Design review of a minibinder for a Streptomyces nucleotidyltransferase domain-containing protein

The target is a nucleotidyltransferase domain-containing protein from Streptomyces.

Target sequence: MITPDGARLVREHTVYSCVMGSRAFGLATAGSDTDRRGVFLAPTPLFWGFTKPPSHVEGPAEEQFSWELERFCELALRANPNVLECLHSPLVERIDATGRELVALRSAFLSRS

Starting binder: QKKIYIKEKKKYDKIDRDGKKIYYRLKFEAEKNASNEEEKAKLLEEIEKFVKYLDSRRRKFYLNLLRIAAELQ

Here is the predicted structure of the unmutated complex.
Amino acid sequence: MITPDGARLVREHTVYSCVMGSRAFGLATAGSDTDRRGVFLAPTPLFWGFTKPPSHVEGPAEEQFSWELERFCELALRANPNVLECLHSPLVERIDATGRELVALRSAFLSRS
Amino acid sequence: QKKIYIKEKKKYDKIDRDGKKIYYRLKFEAEKNASNEEEKAKLLEEIEKFVKYLDSRRRKFYLNLLRIAAELQ
């Protein structure tokens, strides 16, 4: 089985994408800052192969970071601040039905672990 | 909370196991038994639809876990 690269996964399977940090004006390209955050849903058969799909992808655009849905949900259930902040972004660039369900559940992520 | 996770995971694990068997059977049929390029393309389209079904069930599993967490608030 051939696993598509991360850029293809993000282009073809993103369910939610937003802009971060535009409100803060502290955005820098210095390694720790990213302007876009997203969530993608990797095709299920990729998890059955020798090489698993990545849990996250940097790119394909500059300052873009995306989590695979499983990793995103895992982090959200543990109240990770980076994923929680992502769901409250005022600037959503891409969203489908799955992404809308995820955003609708953001209050669950405020529970303490 | 652990009990709820285990129950949901058992349900999904069965779907995943059955899905894997069906997927590889369909893939074998498309790759070995198609008589021309048009027939192969139609079979690959059926596989794509099945993958979308599997993706929907995996998505549902994770979103159900989040919904259960939301109900605890």

All structures and binding effects described here are computed predictions, and none has been tested by experiment.

Round 1 makes R58->H and R67->V in the second helix of the starting binder, the first parent. By the model's reckoning, the variant is a weaker binder than the parent. R58 forms a salt bridge with target E68 and a hydrogen bond to the backbone of target A42; histidine loses both, though it stays against target F47 and bonds to target E70. V67 keeps the contact with target L105 but cannot replace the salt bridge to target E101. Removing positive charge beside these glutamates is a likely cost, and the pair is dropped.

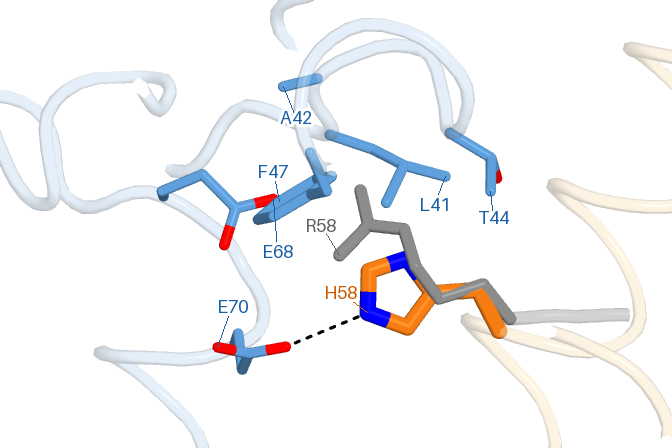
R58->H near target A42, F47, E68 and E70, with the old side chain in gray, the new one in orange and target residues in blue. Only one of the repeated predictions is pictured each time, with dashes for its possible hydrogen bonds; only those that persist from model to model count as bonds in the text.

Round 2 combines D16->L in the first helix with L63->I in the second. Predicted binding holds. D16 lies against target W48 and hydrogen-bonds to it, whereas leucine only grazes target T44 and W48. I63 meets target E101 and L102 as the leucine did, and binder R58 gains a salt bridge to target E70. The D16 hydrogen bond appears either dispensable or compensated. The parent stays.

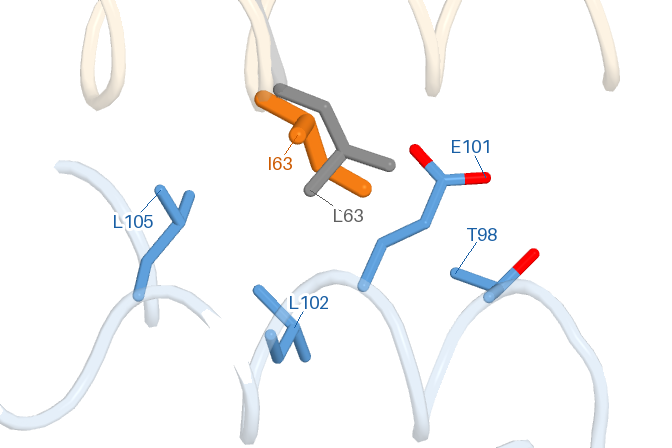
L63->I among target T98, E101, L102 and L105.

Round 3 makes R59->I in the second helix and Q73->M at the binder's C-terminus. The modeled complex seems just as tightly bound. Isoleucine gives up the arginine's hydrogen bond to target T98 and salt bridge to target E101, resting instead against target L41 and T98. M73 leaves target S107, A108 and S111 for target R112. Nonpolar contact may make up for the lost polar bonds, but neither mutation is kept.

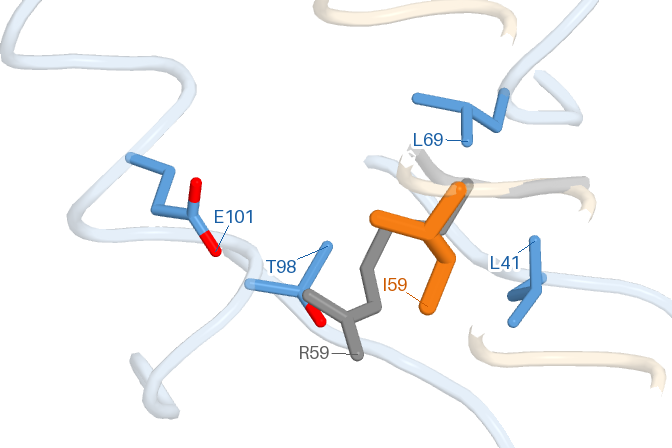
R59->I with target L41, L69, T98 and E101.

Round 4 puts two asparagines in the second helix, L54->N and R59->N. The pair weakens predicted affinity for the target. N54 still touches target T44 and W48, but sets a polar amide where leucine offered the tryptophan a hydrophobic surface. N59 reaches only target L41, losing target L69, T98 and E101, and the salt bridge from binder R67 to target E101 also goes. Short polar side chains may suit either site poorly, and both are discarded.

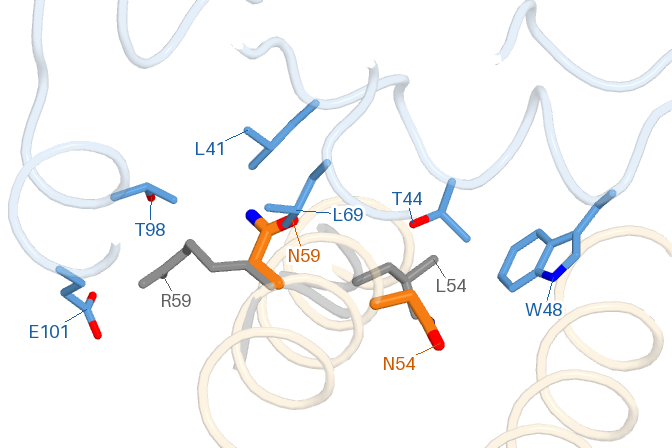
R59->N and L54->N with target L41, T44, W48, T98 and E101.

Round 5 tries D55->S and L63->K, both in the second helix. The model rates this variant a far weaker binder than the parent, which is retained. D55 sits against target P43 and hydrogen-bonds to both the backbone and side chain of target T44, while serine keeps only a bond to the side chain. K63 gains a salt bridge to target E101 but leaves the hydrophobic target L102. The thinned network around target T44 is a plausible cause, although the lysine may share the blame.

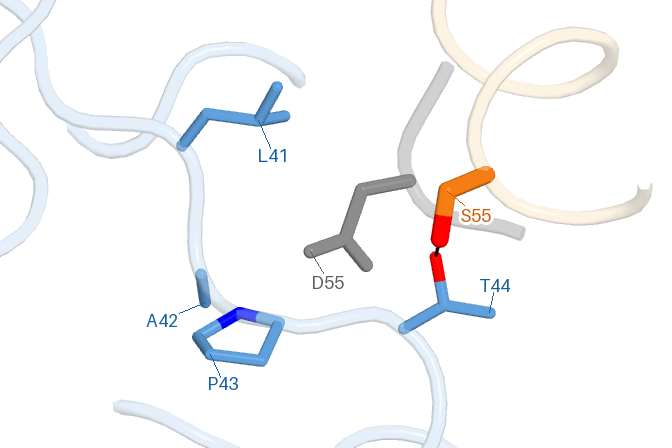
D55->S beside target L41, A42, P43 and T44.

Round 6 makes L63->I and L66->I, about a helical turn apart. Binding is predicted to hold. I63 shifts from target E101 and L102 to target L105, and I66 covers the same patch as its predecessor, target C73, L77, L105 and F109. This largely hydrophobic surface seems to accept either branching pattern. The parent is unchanged.

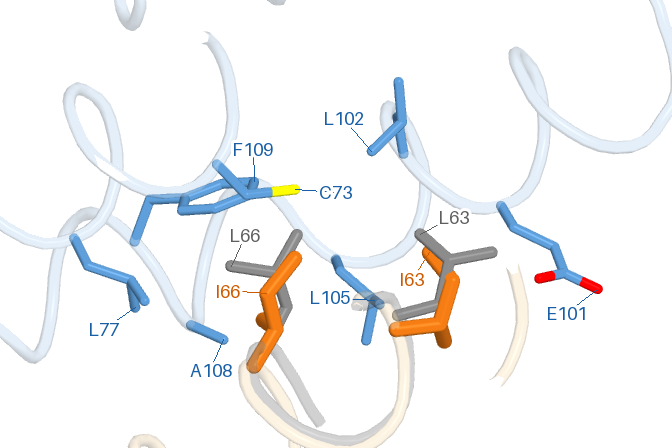
L66->I and L63->I with target C73, L77, E101, L102, L105 and F109.

Round 7 pairs D16->G with D55->W. The computed complex seems far more loosely bound. Glycine has no side chain to bond with target W48 and hardly meets it. W55 leans on target L41, abandoning target P43 and the aspartate's hydrogen bonds to target T44. Both replacements of D55 so far accompany a large predicted loss, which suggests that its compact carboxylate matters, though glycine could also destabilize the first helix. Neither mutation goes forward.

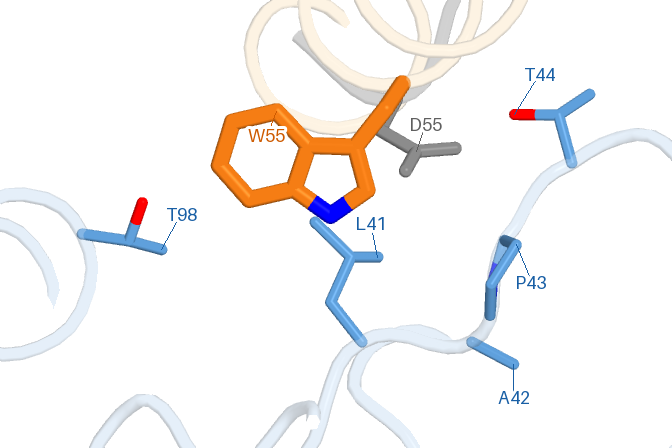
D55->W near target L41, P43, T44 and T98.

Round 8 makes Y62->L and L63->I, neighbors in the second helix. Together they improve predicted affinity for the target. Y62 hydrogen-bonds to target E70 and touches target C73; leucine gives up both interactions and settles against target L69 and E70. I63 keeps target E101 and L102. Binder R58 exchanges its bond to the backbone of target A42 for a salt bridge with target E70.

One reading is that leucine fits this surface better while freeing the glutamate to pair with arginine, although the same bridge appears in round 2 without a net gain. L63->I has twice been part of a neutral pair, which hints at a role for position 62 without isolating it. Both mutations are carried forward in the new parent.

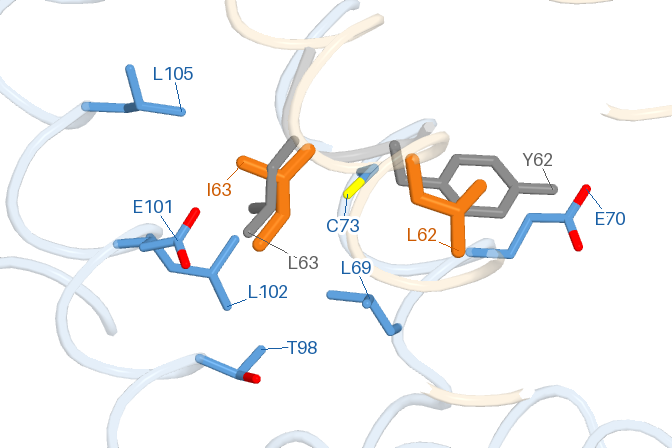
Y62->L and L63->I with target L69, E70, C73, E101 and L102.

Round 9 introduces Y23->R in the first helix along with L62->M. By the model's estimate, this is a far weaker binder than the parent. In the parent, Y23 lies against target P45 and W48, and L62 against target L69 and E70. The variant cannot be placed reliably on the target, so there are no new contacts to interpret. Losing an aromatic ring beside proline and tryptophan is one possible explanation. The parent stands.

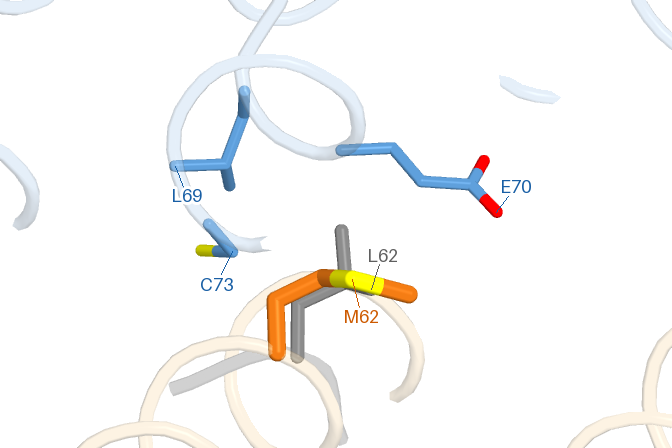
L62->M with target L69, E70 and C73.

Round 10 tests R59->M and L62->I. Modeled binding stays level. Methionine loses the hydrogen bond to target T98 and the contact with target L41, but extends along target L69, T98 and E101. I62 retains target L69 and E70 and adds target C73. As in round 3, a sizable nonpolar side chain seems able to stand in for R59, perhaps because much of the arginine's contribution comes from its aliphatic stem. The pair is not adopted.

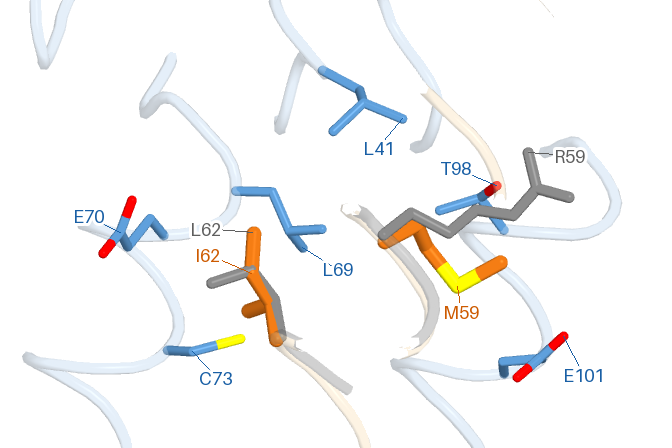
R59->M and L62->I among target L41, L69, E70, C73, T98 and E101.

Round 11 makes D16->E and K20->Q in the first helix. The predicted complex seems as tightly bound as before. Glutamate preserves both the contact and the hydrogen bond with target W48, and glutamine lies against that tryptophan as lysine did. The charge at binder position 20 therefore looks unnecessary for this contact. The parent remains in place.

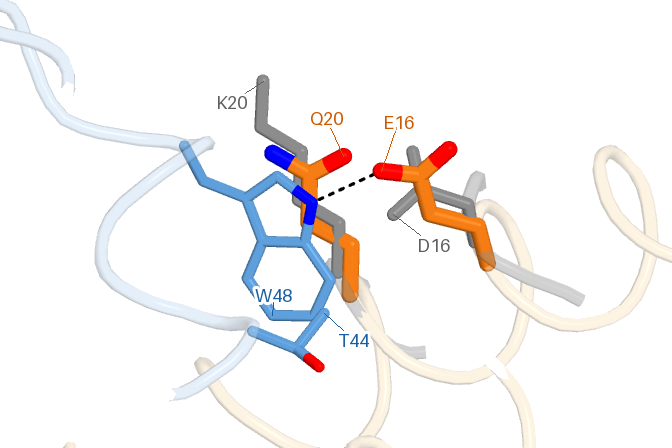
D16->E and K20->Q beside target T44 and W48.

Round 12 combines V51->L in the second helix with Q73->E. The combination is expected to weaken affinity for the target. L51 still meets target P45, but binder Y23 loses that proline, binder D55 loses target P43, and binder D16 no longer rests against target W48. E73 replaces the glutamine's packing against target R112 with a hydrogen bond from its own backbone. The larger leucine may push its neighbors off the target, though a cost from the terminal mutation cannot be excluded. Both are dropped.

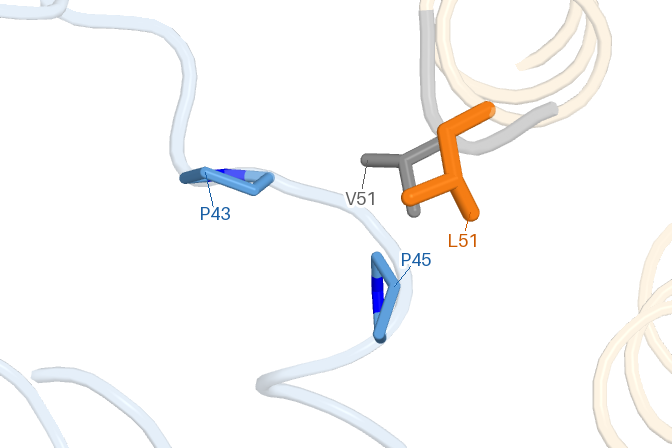
V51->L next to target P43 and P45.

Round 13 makes L54->F and A69->N, both in the second helix. The model judges the variant a weaker binder than the parent. F54 keeps the leucine's partners, target T44 and W48, and N69 makes fuller contact with target L77 than alanine did. Binder Y24 and F50 gain interactions with target W48, while binder D55 slips off target P43. The ring may force a less favorable arrangement around the tryptophan despite the added contacts. The parent is kept.

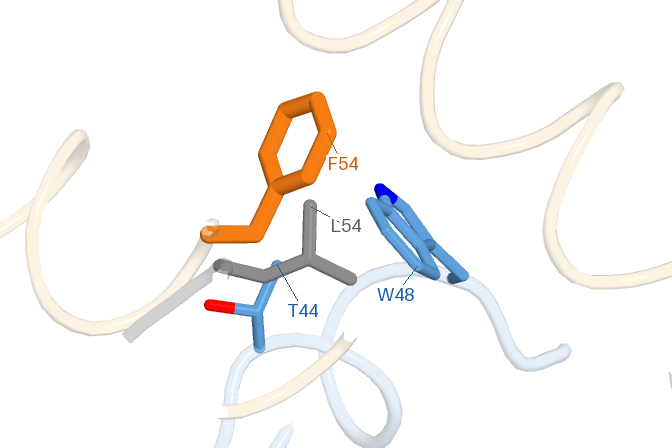
L54->F with target T44 and W48.

Round 14 repeats L54->F, now with A70->V near the end of the second helix. In the model, the complex seems much more loosely bound. The shifts around target W48 and P43 recur. Valine engages target A108 and F109, where alanine only brushed the former, but binder R59 loses its hydrogen bond to target T98 and binder R67 its salt bridge to target E101. Phenylalanine is the common suspect in these two rounds, and the lost polar bonds may explain the larger drop here. This pair is also set aside.

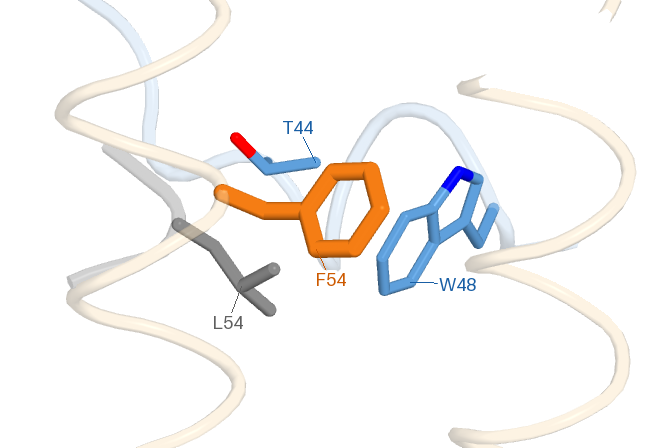
L54->F beside target T44 and W48.

Round 15 makes L66->T and A70->L. Predicted binding improves. The smaller T66 keeps target L77 and F109 but lets go of target L105. L70 spreads across target L77, A108, F109 and R112, a surface that alanine scarcely reached, and binder A69 closes on target L77. Better coverage of this mostly hydrophobic patch is the likely benefit, and shrinking position 66 may make room for the leucine one turn away. Neither mutation is tested alone, so the credit belongs to the pair, and both enter the parent.

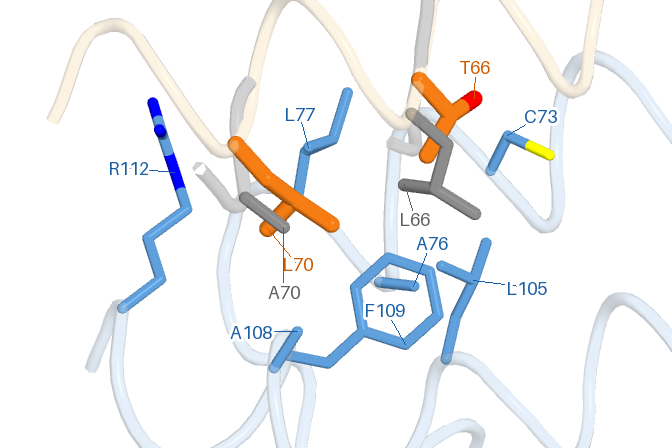
L66->T and A70->L with target L77, L105, A108, F109 and R112.

Round 16 tries K20->Y and Y23->R. By the model's reckoning, the variant binds far more weakly than the parent and is discarded. In the parent, both positions touch target W48, and Y23 also meets target P45 and hydrogen-bonds to the backbone of target M1. No trustworthy bound arrangement emerges for the variant. The same happens in round 9, where Y23->R has a different partner, so losing the tyrosine or introducing arginine there is the probable cause.

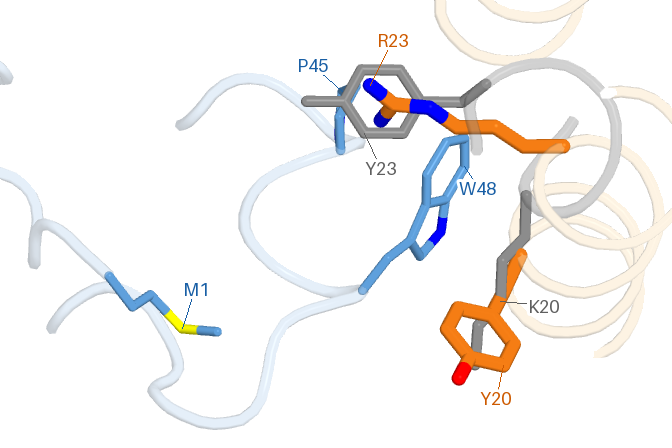
Y23->R and K20->Y with target M1, P45 and W48.

Round 17 pairs K20->L with R58->N. Computed binding worsens sharply. L20 maintains the lysine's contact with target W48. N58, short and neutral, loses target F47 and the salt bridges to target E68 and E70, and only skims target L41 and T44. Binder R67 also loses its bridge to target E101. Taken with round 1, this suggests that the acidic patch calls for a long, positive side chain at binder position 58. The parent is retained.

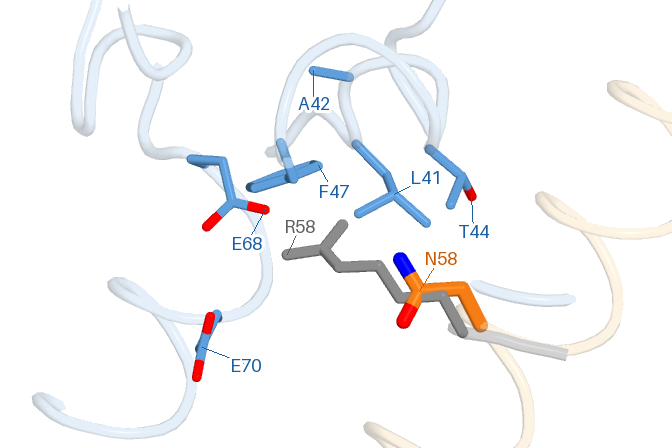
R58->N near target L41, T44, F47, E68 and E70.

Round 18 makes K20->Q and L54->V. The modeled complex seems just as tightly bound. Q20 again keeps target W48, and valine preserves the leucine's contacts with target T44 and W48, though its backbone no longer bonds to the threonine. Elsewhere, binder Y5 gains target C73 and L77 and binder K9 pairs with target E70, perhaps offsetting losses such as that between binder T66 and target L77. A smaller aliphatic residue appears acceptable at position 54, but the parent does not change.

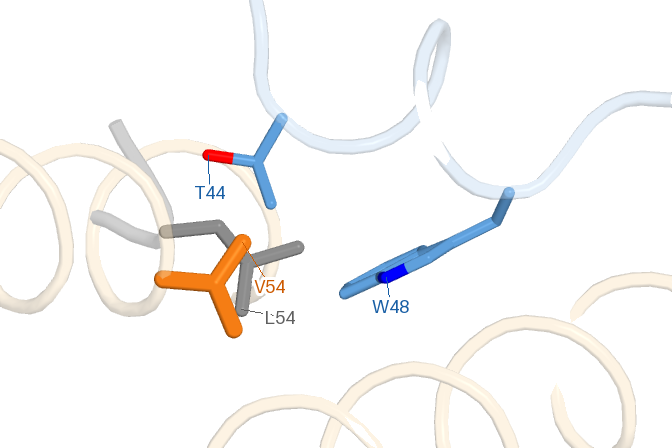
L54->V with target T44 and W48.

Round 19 combines L54->V with R67->K. The pair leaves predicted affinity for the target as is. Valine keeps target T44 and W48, this time with the backbone hydrogen bond intact. Lysine reproduces the arginine's salt bridge to target E101 and its contact with target L105, as one might expect of another long, positive side chain. Some neighboring contacts with target P43 and W48 fall away at no evident net cost. Neither mutation is taken up.

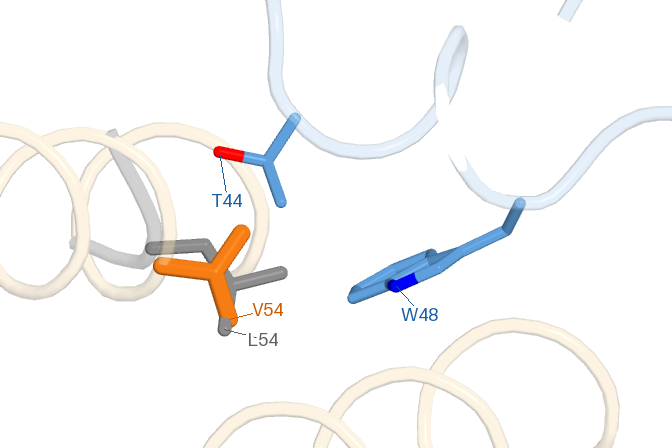
L54->V beside target T44 and W48.

The best design overall is the parent from round 15. It carries Y62->L, L63->I, L66->T and A70->L, has a confidently modeled interface, and is predicted to bind better than the starting design.

Final binder: QKKIYIKEKKKYDKIDRDGKKIYYRLKFEAEKNASNEEEKAKLLEEIEKFVKYLDSRRRKFLINLTRIALELQ

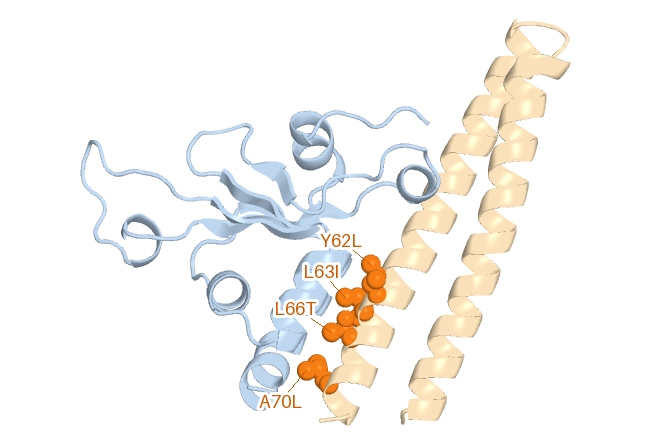
The whole final complex, with the target in pale blue, the binder in pale orange and the side chains from Y62->L, L63->I, L66->T and A70->L as orange spheres.

The predictions favor a binder that keeps three apparent anchors, each inferred from paired mutations. These are a tyrosine at position 23 against target P45 and W48, an aspartate at 55 hydrogen-bonded to target T44, and an arginine at 58 that lies against target F47 and reaches target E68 and E70. The predicted gains come farther along the second helix. There, leucine at 62 with isoleucine at 63 suits the surface around target L69 and L102, and threonine at 66 with leucine at 70 suits the patch around target L77, A108 and F109.

Other binder positions allow some choice. Around target P45 and W48, the predictions favor modest aliphatic residues, valine at 51 and leucine or valine at 54, while tolerating glutamate or leucine at 16 and glutamine at 20. Position 59 accepts arginine, isoleucine or methionine, and position 67 accepts arginine or lysine opposite target E101. The changes to avoid, judging by the pairs that lose predicted affinity, are arginine at 23, replacement of D55 or R58, extra bulk at 51 or 54, asparagine at 54 or 59, and lysine at 63.